# A minibinder against a helix and loop of a bacterial phosphate-binding protein

The surface that the binder covers on its target, a bacterial phosphate-binding protein, is mostly one face of a helix near the C-terminus. Methionines and alanines form a nonpolar patch there, with an aspartate at one edge and a threonine-bearing loop nearby. The binder is a helical minibinder of 89 residues that lays its second and third helices across this surface. None of the designs described here has been made or assayed, and both their structures and their effects on binding are predictions.

Target sequence: MRYIALVLAAALLTACGGNTQPVTAGSPGTVAPGQPLQINGAGATFPNPIYSKWFSEYNKLHPDIRINYQSIGSGGGIQQVTNHTVFFGATDGPMNEEQLKAAPGIMHFPTVLGAVVPVYNIPGVTGELKFTGPVLADIYLGKIKKWNDPALAKLNSGVKLPATDITIVHRSDGSGTTYIFVDYLSKVSPQFKSDVGVSTSVKWPAGVGGKGNEGVSGLVTQTPGSIGYVELIYALQNKIPFGSVQNAASEFVKGSTDSVTKAAAGATIPSDFRVSITNATGAGAYPISSFTWILLYQDPMDKASGKAMVDFMHWALTDGQKFAPDLGYAPLPANVVMMEMAALDTLKAS

Starting binder sequence: SFLERYAAMNEDELRAEHKRVVAAVLELNKQIAAVQRRSEALDRQQQEQGGPSEEIDRQQAANARELARLQALLAVENEKYMILRALLQ

Predicted starting complex, target first:
Amino acid sequence: MRYIALVLAAALLTACGGNTQPVTAGSPGTVAPGQPLQINGAGATFPNPIYSKWFSEYNKLHPDIRINYQSIGSGGGIQQVTNHTVFFGATDGPMNEEQLKAAPGIMHFPTVLGAVVPVYNIPGVTGELKFTGPVLADIYLGKIKKWNDPALAKLNSGVKLPATDITIVHRSDGSGTTYIFVDYLSKVSPQFKSDVGVSTSVKWPAGVGGKGNEGVSGLVTQTPGSIGYVELIYALQNKIPFGSVQNAASEFVKGSTDSVTKAAAGATIPSDFRVSITNATGAGAYPISSFTWILLYQDPMDKASGKAMVDFMHWALTDGQKFAPDLGYAPLPANVVMMEMAALDTLKAS
Amino acid sequence: SFLERYAAMNEDELRAEHKRVVAAVLELNKQIAAVQRRSEALDRQQQEQGGPSEEIDRQQAANARELARLQALLAVENEKYMILRALLQ
């Protein structure tokens, strides 16, 4: 058994503010004498619950490594990793070609899968509502304005829907959860694709913005008549009602570990891991399913931090996967794990 | 077995072999993705033509055989990878 080589990391990063020694909090890749190696990341709120669990569990195993994460949204995470203000980013929407050009050598590493679910607050309605993609698109286009609209009532004939106006809740920040949601809606609604499109930040025709999955969860909980979209764990933890969505096999499916796993089955995984699995065709697949990614440079600025992140990722992709179902995420397919393990070993971290 | 062969190697030899295996895994994954993209393109072509054709069926059968061959090679390299990772820990 080998000892951890991280003991030899001696790189110094000069902190702002004059002649004092570097401060480890908030500073990427610097190890002060007698302090653990601090590694800072930022990004997606979608995976924050499992990343918080992983960083805590990993620190118990490796007390000399502390990974800090700012849950600021995928847009902010991409911006900070591109500008090198954090060591790693995290996003639920893969970087586009212009973003890749601005961050040469950035790599995408899937960590888990999750579901984006329609959450609502309708007085007198606590059960599961059924949605189709076109109906969700028409809600977010502002075409369906009331909960008792015939399109919603037809799908939910056993439910007494009120004449209450729909208050649309969307994200106010650059959001990978938004990216997944609008990616799905653009596949199932040509008008949504034309009018809104696919991005982490879109021009919404209507509604109010919440910051992060947390902010959308809070606004929906506090706003009678509202609809929003969040990663599944935020609906489960806050006990917010959420609906089923019709998949490409014409089944109404609720987001779960199982239905997300089925959405990932049979996916063609490109060598750069940048893939969309929304509206998957398999039976039982939840249609608003996605990977989430950690972003790492192939040639990291700090070798010790690079080595530590590779070792962390190897753990997360193996032993760490067992925590995914407990938090409502789906673990990675075995073939994806093997692809990533090999790709991580190409980082110039030693 | 791979385990027996690798257990006889020194650390420098194991690291060199690990590098070769990683490169092989990455190359095989690239080739698998390329075959899958060709099969997807043939599916789109069949849809555009309004149904099956004998030539598309023949090309899909050839792609399926190539995919199976590449996946069998990848399974071998993945086994090597896991043994080397365990020995180099």

On helix 2 of the starting binder, His18 forms a hydrogen bond with target Asp345, while Val22, Val25 and Leu26 gather around target Ala342. Farther along, Asn29 meets target Met339, and Gln36 and Glu40 reach Thr268 in the target loop. Helix 3 contributes Asn78, Tyr81, Met82 and Arg85, which lie along the target helix from Met338 to Asp345. Each round mutates the best design so far and is judged against it.

## The binder helices along the target helix

Round 1 applies Q31E+E40Q to helix 2. Binder Gln31 has no lasting contact with the target, whereas Glu40 is hydrogen-bonded to target Thr268. The variant ranks far worse and is set aside. The binder shifts, and neither new residue holds a contact. Loss of the bond to the loop is a plausible cause, although the effects of the two mutations cannot be separated.

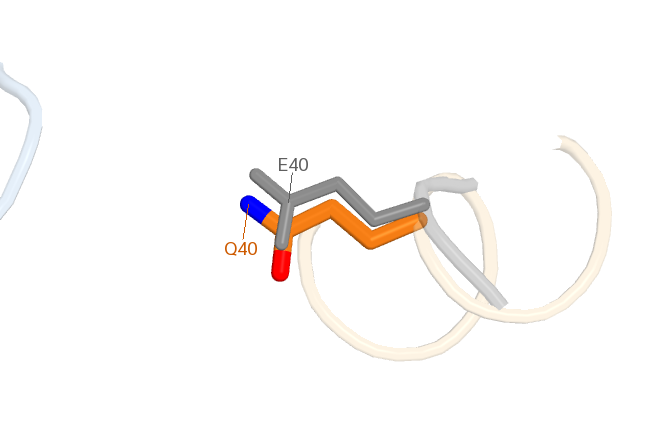
E40Q with the old binder laid onto the new pose, the old side chain gray and the new one orange; target residues, blue in close-ups, are too distant to be drawn here. Dashes in these pictures mark polar contacts in a single prediction; only those that persist from model to model count as bonds in the text.

In round 2, N29L replaces the binder asparagine that rests against target Met339. The predicted effect is strongly negative, and Asn29 stays. The variant cannot be placed reliably on the target. Leucine would seem a natural partner for methionine, but its bulkier branched end may not fit the space available.

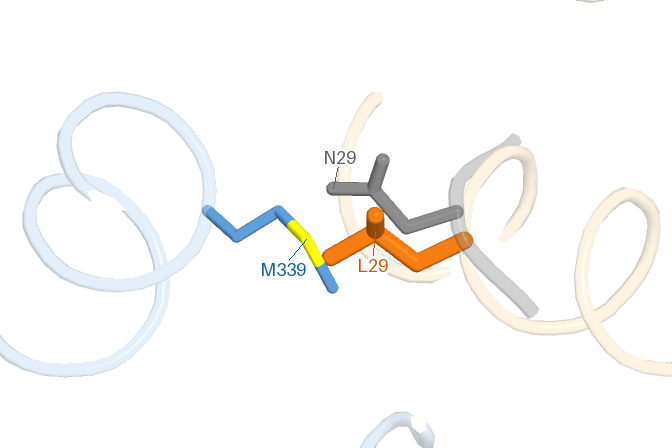
N29L beside target Met339, with the variant laid onto the earlier design's pose.

Round 3 turns to helix 3 with R85M, where the binder arginine lies against target Met341. This design is expected to be a much weaker binder and is dropped. It adopts a different pose, with Met85 touching target Thr318. Methionine retains a long flexible chain, so the result suggests that arginine's charged tip matters to the original arrangement.

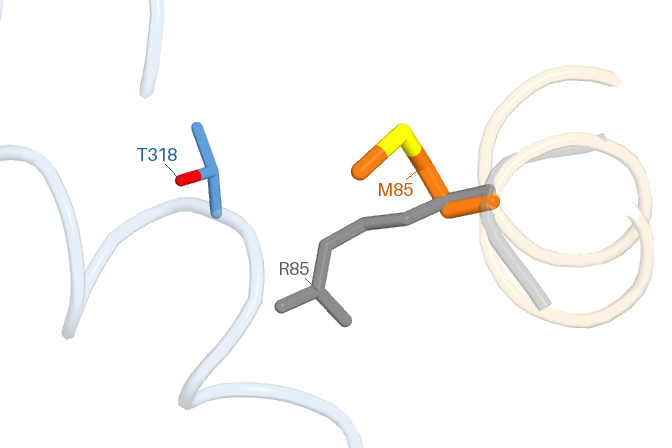
R85M and target Thr318, with the old binder laid onto the new pose.

The mutation in round 4, V25I, adds a carbon to a helix 2 side chain that touches target Ala342. The variant outperforms the starting design in silico and becomes the best design so far. Ile25 touches the same alanine. Because alanine projects so little from its helix, a longer binder side chain may fill the space above it more completely.

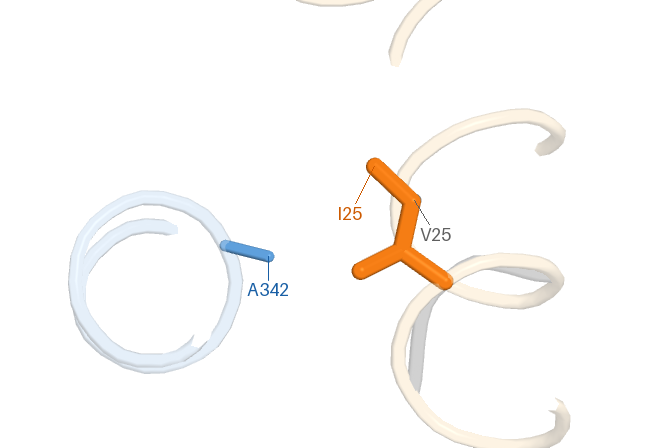
V25I beside target Ala342.

## The periphery and the target loop

Round 5 introduces F2N on helix 1, where the binder phenylalanine makes no sustained contact with the target. The ranking is essentially unchanged, and Phe2 is retained. Asn2 does not engage the target either, which probably explains the indifference. Elsewhere, binder Tyr81 loses a contact with target Met338 that it makes in the best design so far, at no evident cost.

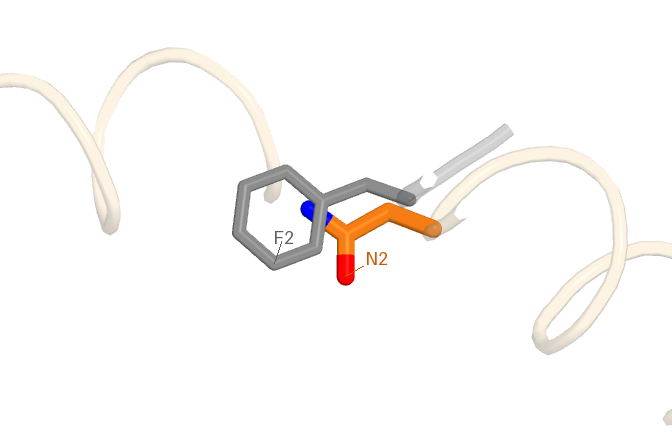
F2N, with no target residue near enough to be drawn.

In round 6, R37F replaces a helix 2 arginine that likewise has no settled partner on the target. The new design is expected to be a stronger binder, and the mutation is carried forward. Phe37 lies against Thr268 and Pro270 of the target loop. An aromatic ring suits the threonine methyl group and the proline ring, so the gain probably comes from extending the interface over this loop.

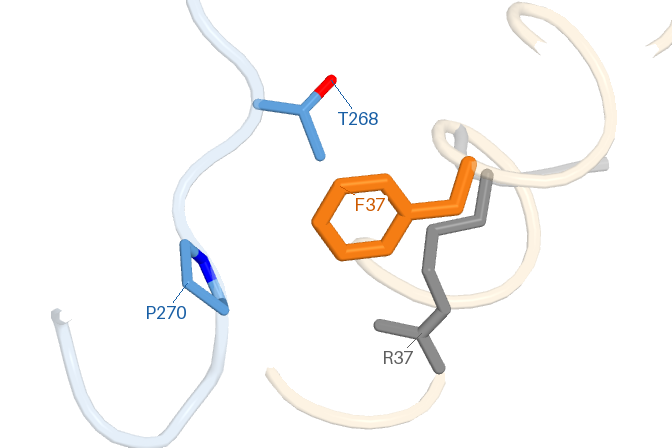
R37F with target Thr268 and Pro270.

Round 7 makes the exchange R15K at another helix 2 arginine without a persistent target contact. The predicted effect is neutral, and Arg15 remains. Lys15 also finds no partner, and preserving the charge at an unengaged position presumably leaves the interface as it was.

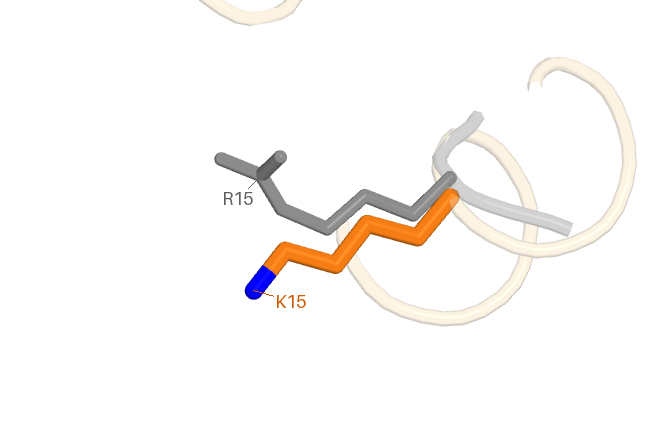
R15K, with no target residue within drawing distance.

## The nonpolar patch and its borders

Round 8 combines I25R+N29L, altering the binder residues that touch target Ala342 and Met339, respectively. The pair underperforms severely in silico and is discarded. The binder sits differently, with Arg25 hydrogen-bonded to target His314 and Leu29 against target Val337, Met338 and Met341. A large charged residue may be hard to accommodate over Ala342, but N29L was already very unfavorable alone, so the arginine's share is unknown. New contacts in a rearranged complex need not signal an improvement.

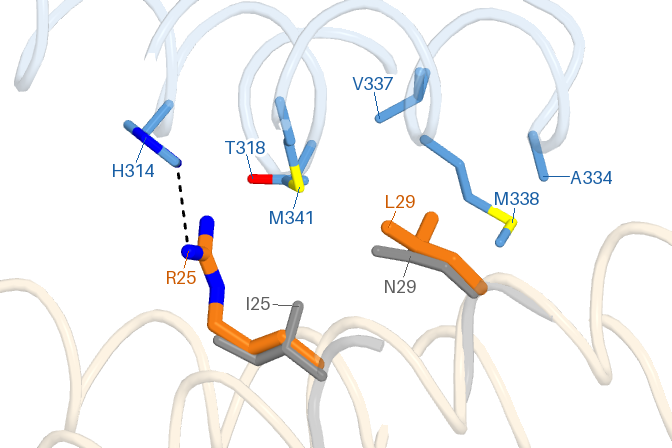
I25R+N29L with target His314, Thr318, Ala334, Val337, Met338 and Met341, the old binder laid onto the new pose.

In round 9, M82F changes the helix 3 methionine that leans on target Met338. The variant ranks worse, so Met82 is kept. Phe82 still meets Met338, and the contacts alone do not explain the decline. A rigid ring may adapt to this neighbor less well than a flexible chain does.

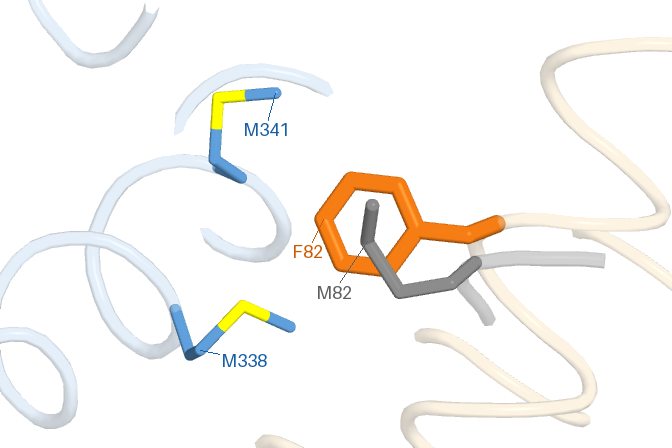
M82F with target Met338 and Met341.

Round 10 tests R85S. In the best design so far, binder Arg85 touches target Met341 and also lies against target His314, to which it forms a hydrogen bond. The predicted effect is large and negative, and the mutation is not adopted. No dependable pose emerges. Serine is probably too short to reach either of the arginine's partners.

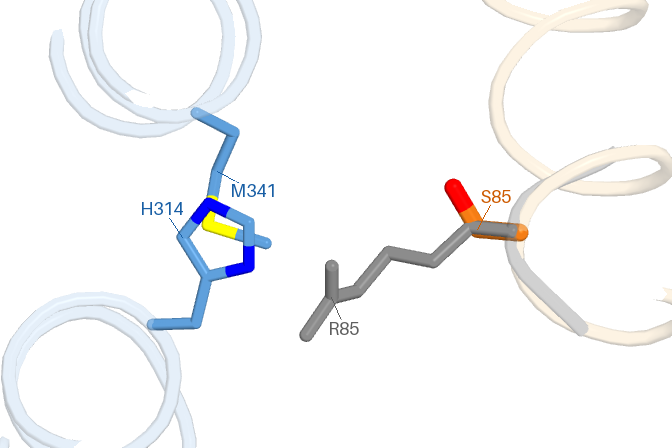
R85S with target His314 and Met341, the variant laid onto the earlier design's pose.

Round 11 makes Y81R, one turn away on helix 3. The binder tyrosine lies across target Met338, Met341, Ala342 and Asp345, and it forms hydrogen bonds with Asp345 and the backbone of Met341. The variant is expected to be a far weaker binder, and Tyr81 stays. Its placement on the target is uncertain. Arginine could in principle pair with the aspartate, but it seems unable to replace a ring that covers nonpolar surface while positioning a hydroxyl group.

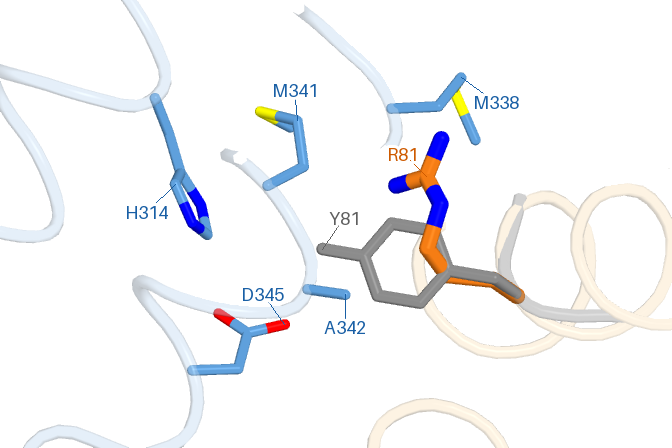
Y81R with target His314, Met338, Met341, Ala342 and Asp345, the variant laid onto the earlier design's pose.

In round 12, I25Q puts a polar amide in place of the binder isoleucine over target Ala342. The two designs rank about equally, and Ile25 is retained. Gln25 keeps the contact with Ala342. Since isoleucine and glutamine both extend farther than valine, reach may matter more here than strictly nonpolar character.

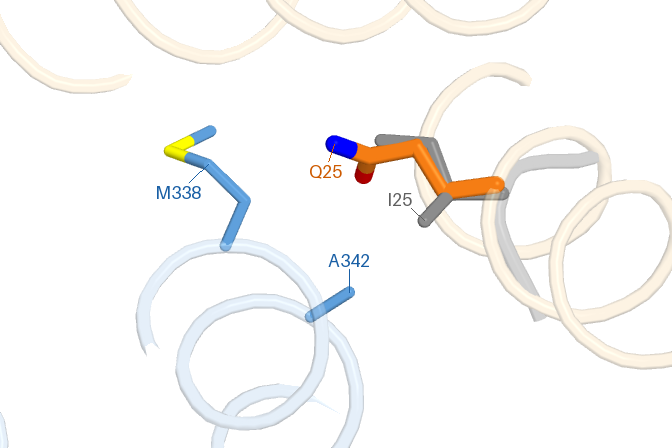
I25Q with target Met338 and Ala342.

Round 13 applies H18R to the helix 2 histidine that rests on target Asp345 and forms a hydrogen bond with it. The variant underperforms by a wide margin in silico and is set aside. Arg18 only grazes the aspartate, and binder Leu26 loses its contact with target Ala342. The compact histidine apparently offers a geometry that the longer arginine cannot reproduce, despite its complementary charge.

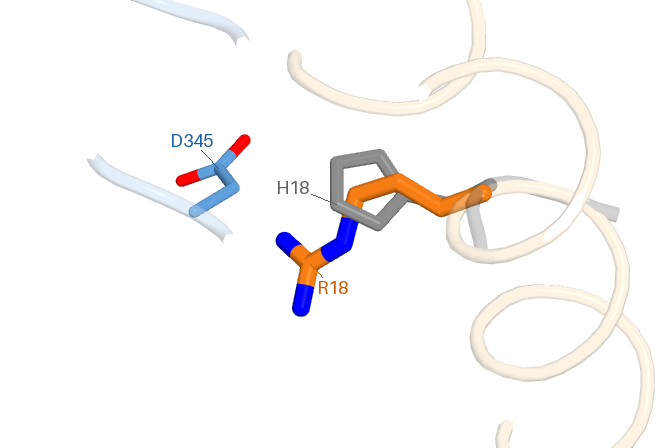
H18R beside target Asp345.

## The loop side and the Met341 edge

Round 14 pairs N29S+F37Y on helix 2. Binder Asn29 touches target Met339, and Phe37 covers target Thr268 and Pro270. The predicted effect is positive, and both mutations enter the best design so far. Ser29 maintains the contact with Met339, while Tyr37 keeps Thr268 but no longer engages Pro270. These contacts do not account for the gain, and neither mutation can be credited alone. A preference for a small residue at position 29 would, however, agree with the results for leucine.

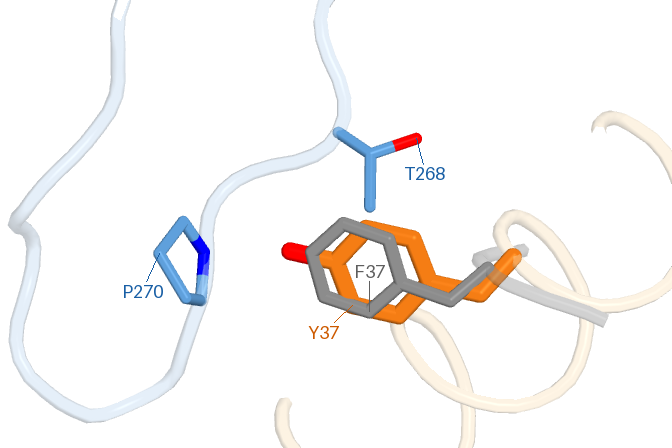
F37Y with target Thr268 and Pro270.

In round 15, R85T replaces the helix 3 arginine, whose steady partner in the current model is target Met341. The design ranks far worse and is not kept. The prediction yields no trustworthy bound arrangement. Threonine is short and uncharged, and it probably cannot cover this edge of the site.

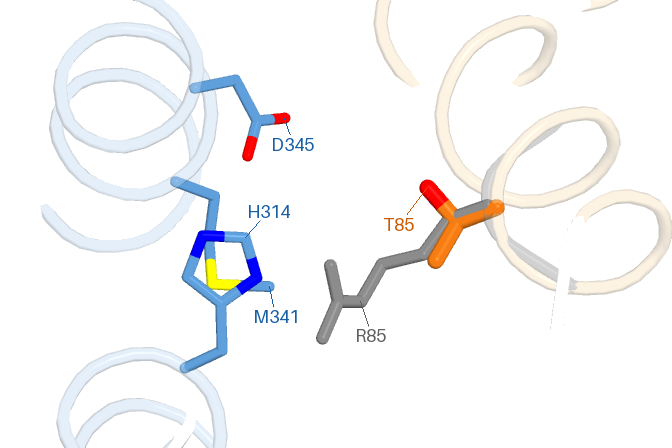
R85T with target His314, Met341 and Asp345, the variant laid onto the earlier design's pose.

Round 16 introduces R85Q, exchanging the same arginine beside target Met341 for a fairly long, neutral, polar residue. A much weaker binder is expected, and Arg85 is preserved. Again the binder has no well-defined position. Taken with methionine, serine and threonine, this suggests that neither a nonpolar chain nor a polar group suffices, and that arginine's combination of length and a charged guanidinium group suits the position.

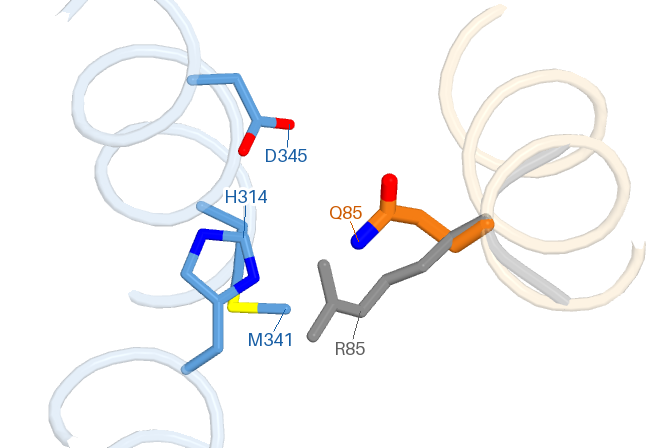
R85Q with target His314, Met341 and Asp345, the variant laid onto the earlier design's pose.

## The interface as a whole

The best design overall comes from round 14. It carries V25I+N29S+R37Y relative to the starting binder, ranks far better than that binder, and has a confidently predicted interface.

Final binder sequence: SFLERYAAMNEDELRAEHKRVVAAILELSKQIAAVQYRSEALDRQQQEQGGPSEEIDRQQAANARELARLQALLAVENEKYMILRALLQ

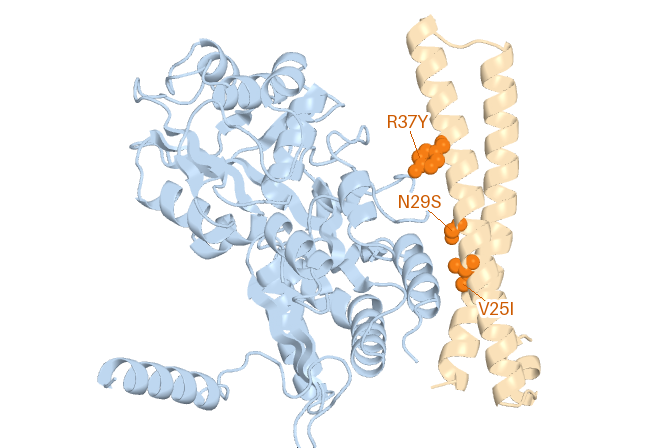
The whole final complex, with the target pale blue, the binder pale orange and the side chains that differ from the start as orange spheres.

The predictions favor a binder that covers the target's alanines with medium-sized side chains and meets the polar borders precisely. On binder helix 2, Val22, Ile25 and Leu26 surround target Ala342, with Leu26 also reaching Ala343, and glutamine is tolerated at position 25. Histidine is preferred at position 18, opposite target Asp345, and a compact polar residue at position 29, opposite target Met339. At the loop, the favored arrangement places an aromatic residue at binder position 37 alongside Gln36 and Glu40, with the glutamate hydrogen-bonded to target Thr268.

On binder helix 3, the predictions favor Tyr81 for its ring and its hydrogen bonds, Arg85 beside target Met341, and a flexible Met82 that joins Asn78 against target Met338. They disfavor arginine at positions 18 and 81, leucine at 29, phenylalanine at 82 and every replacement tried for Arg85. Q31E, E40Q and I25R also warrant caution, although each appears only as part of an unfavorable pair.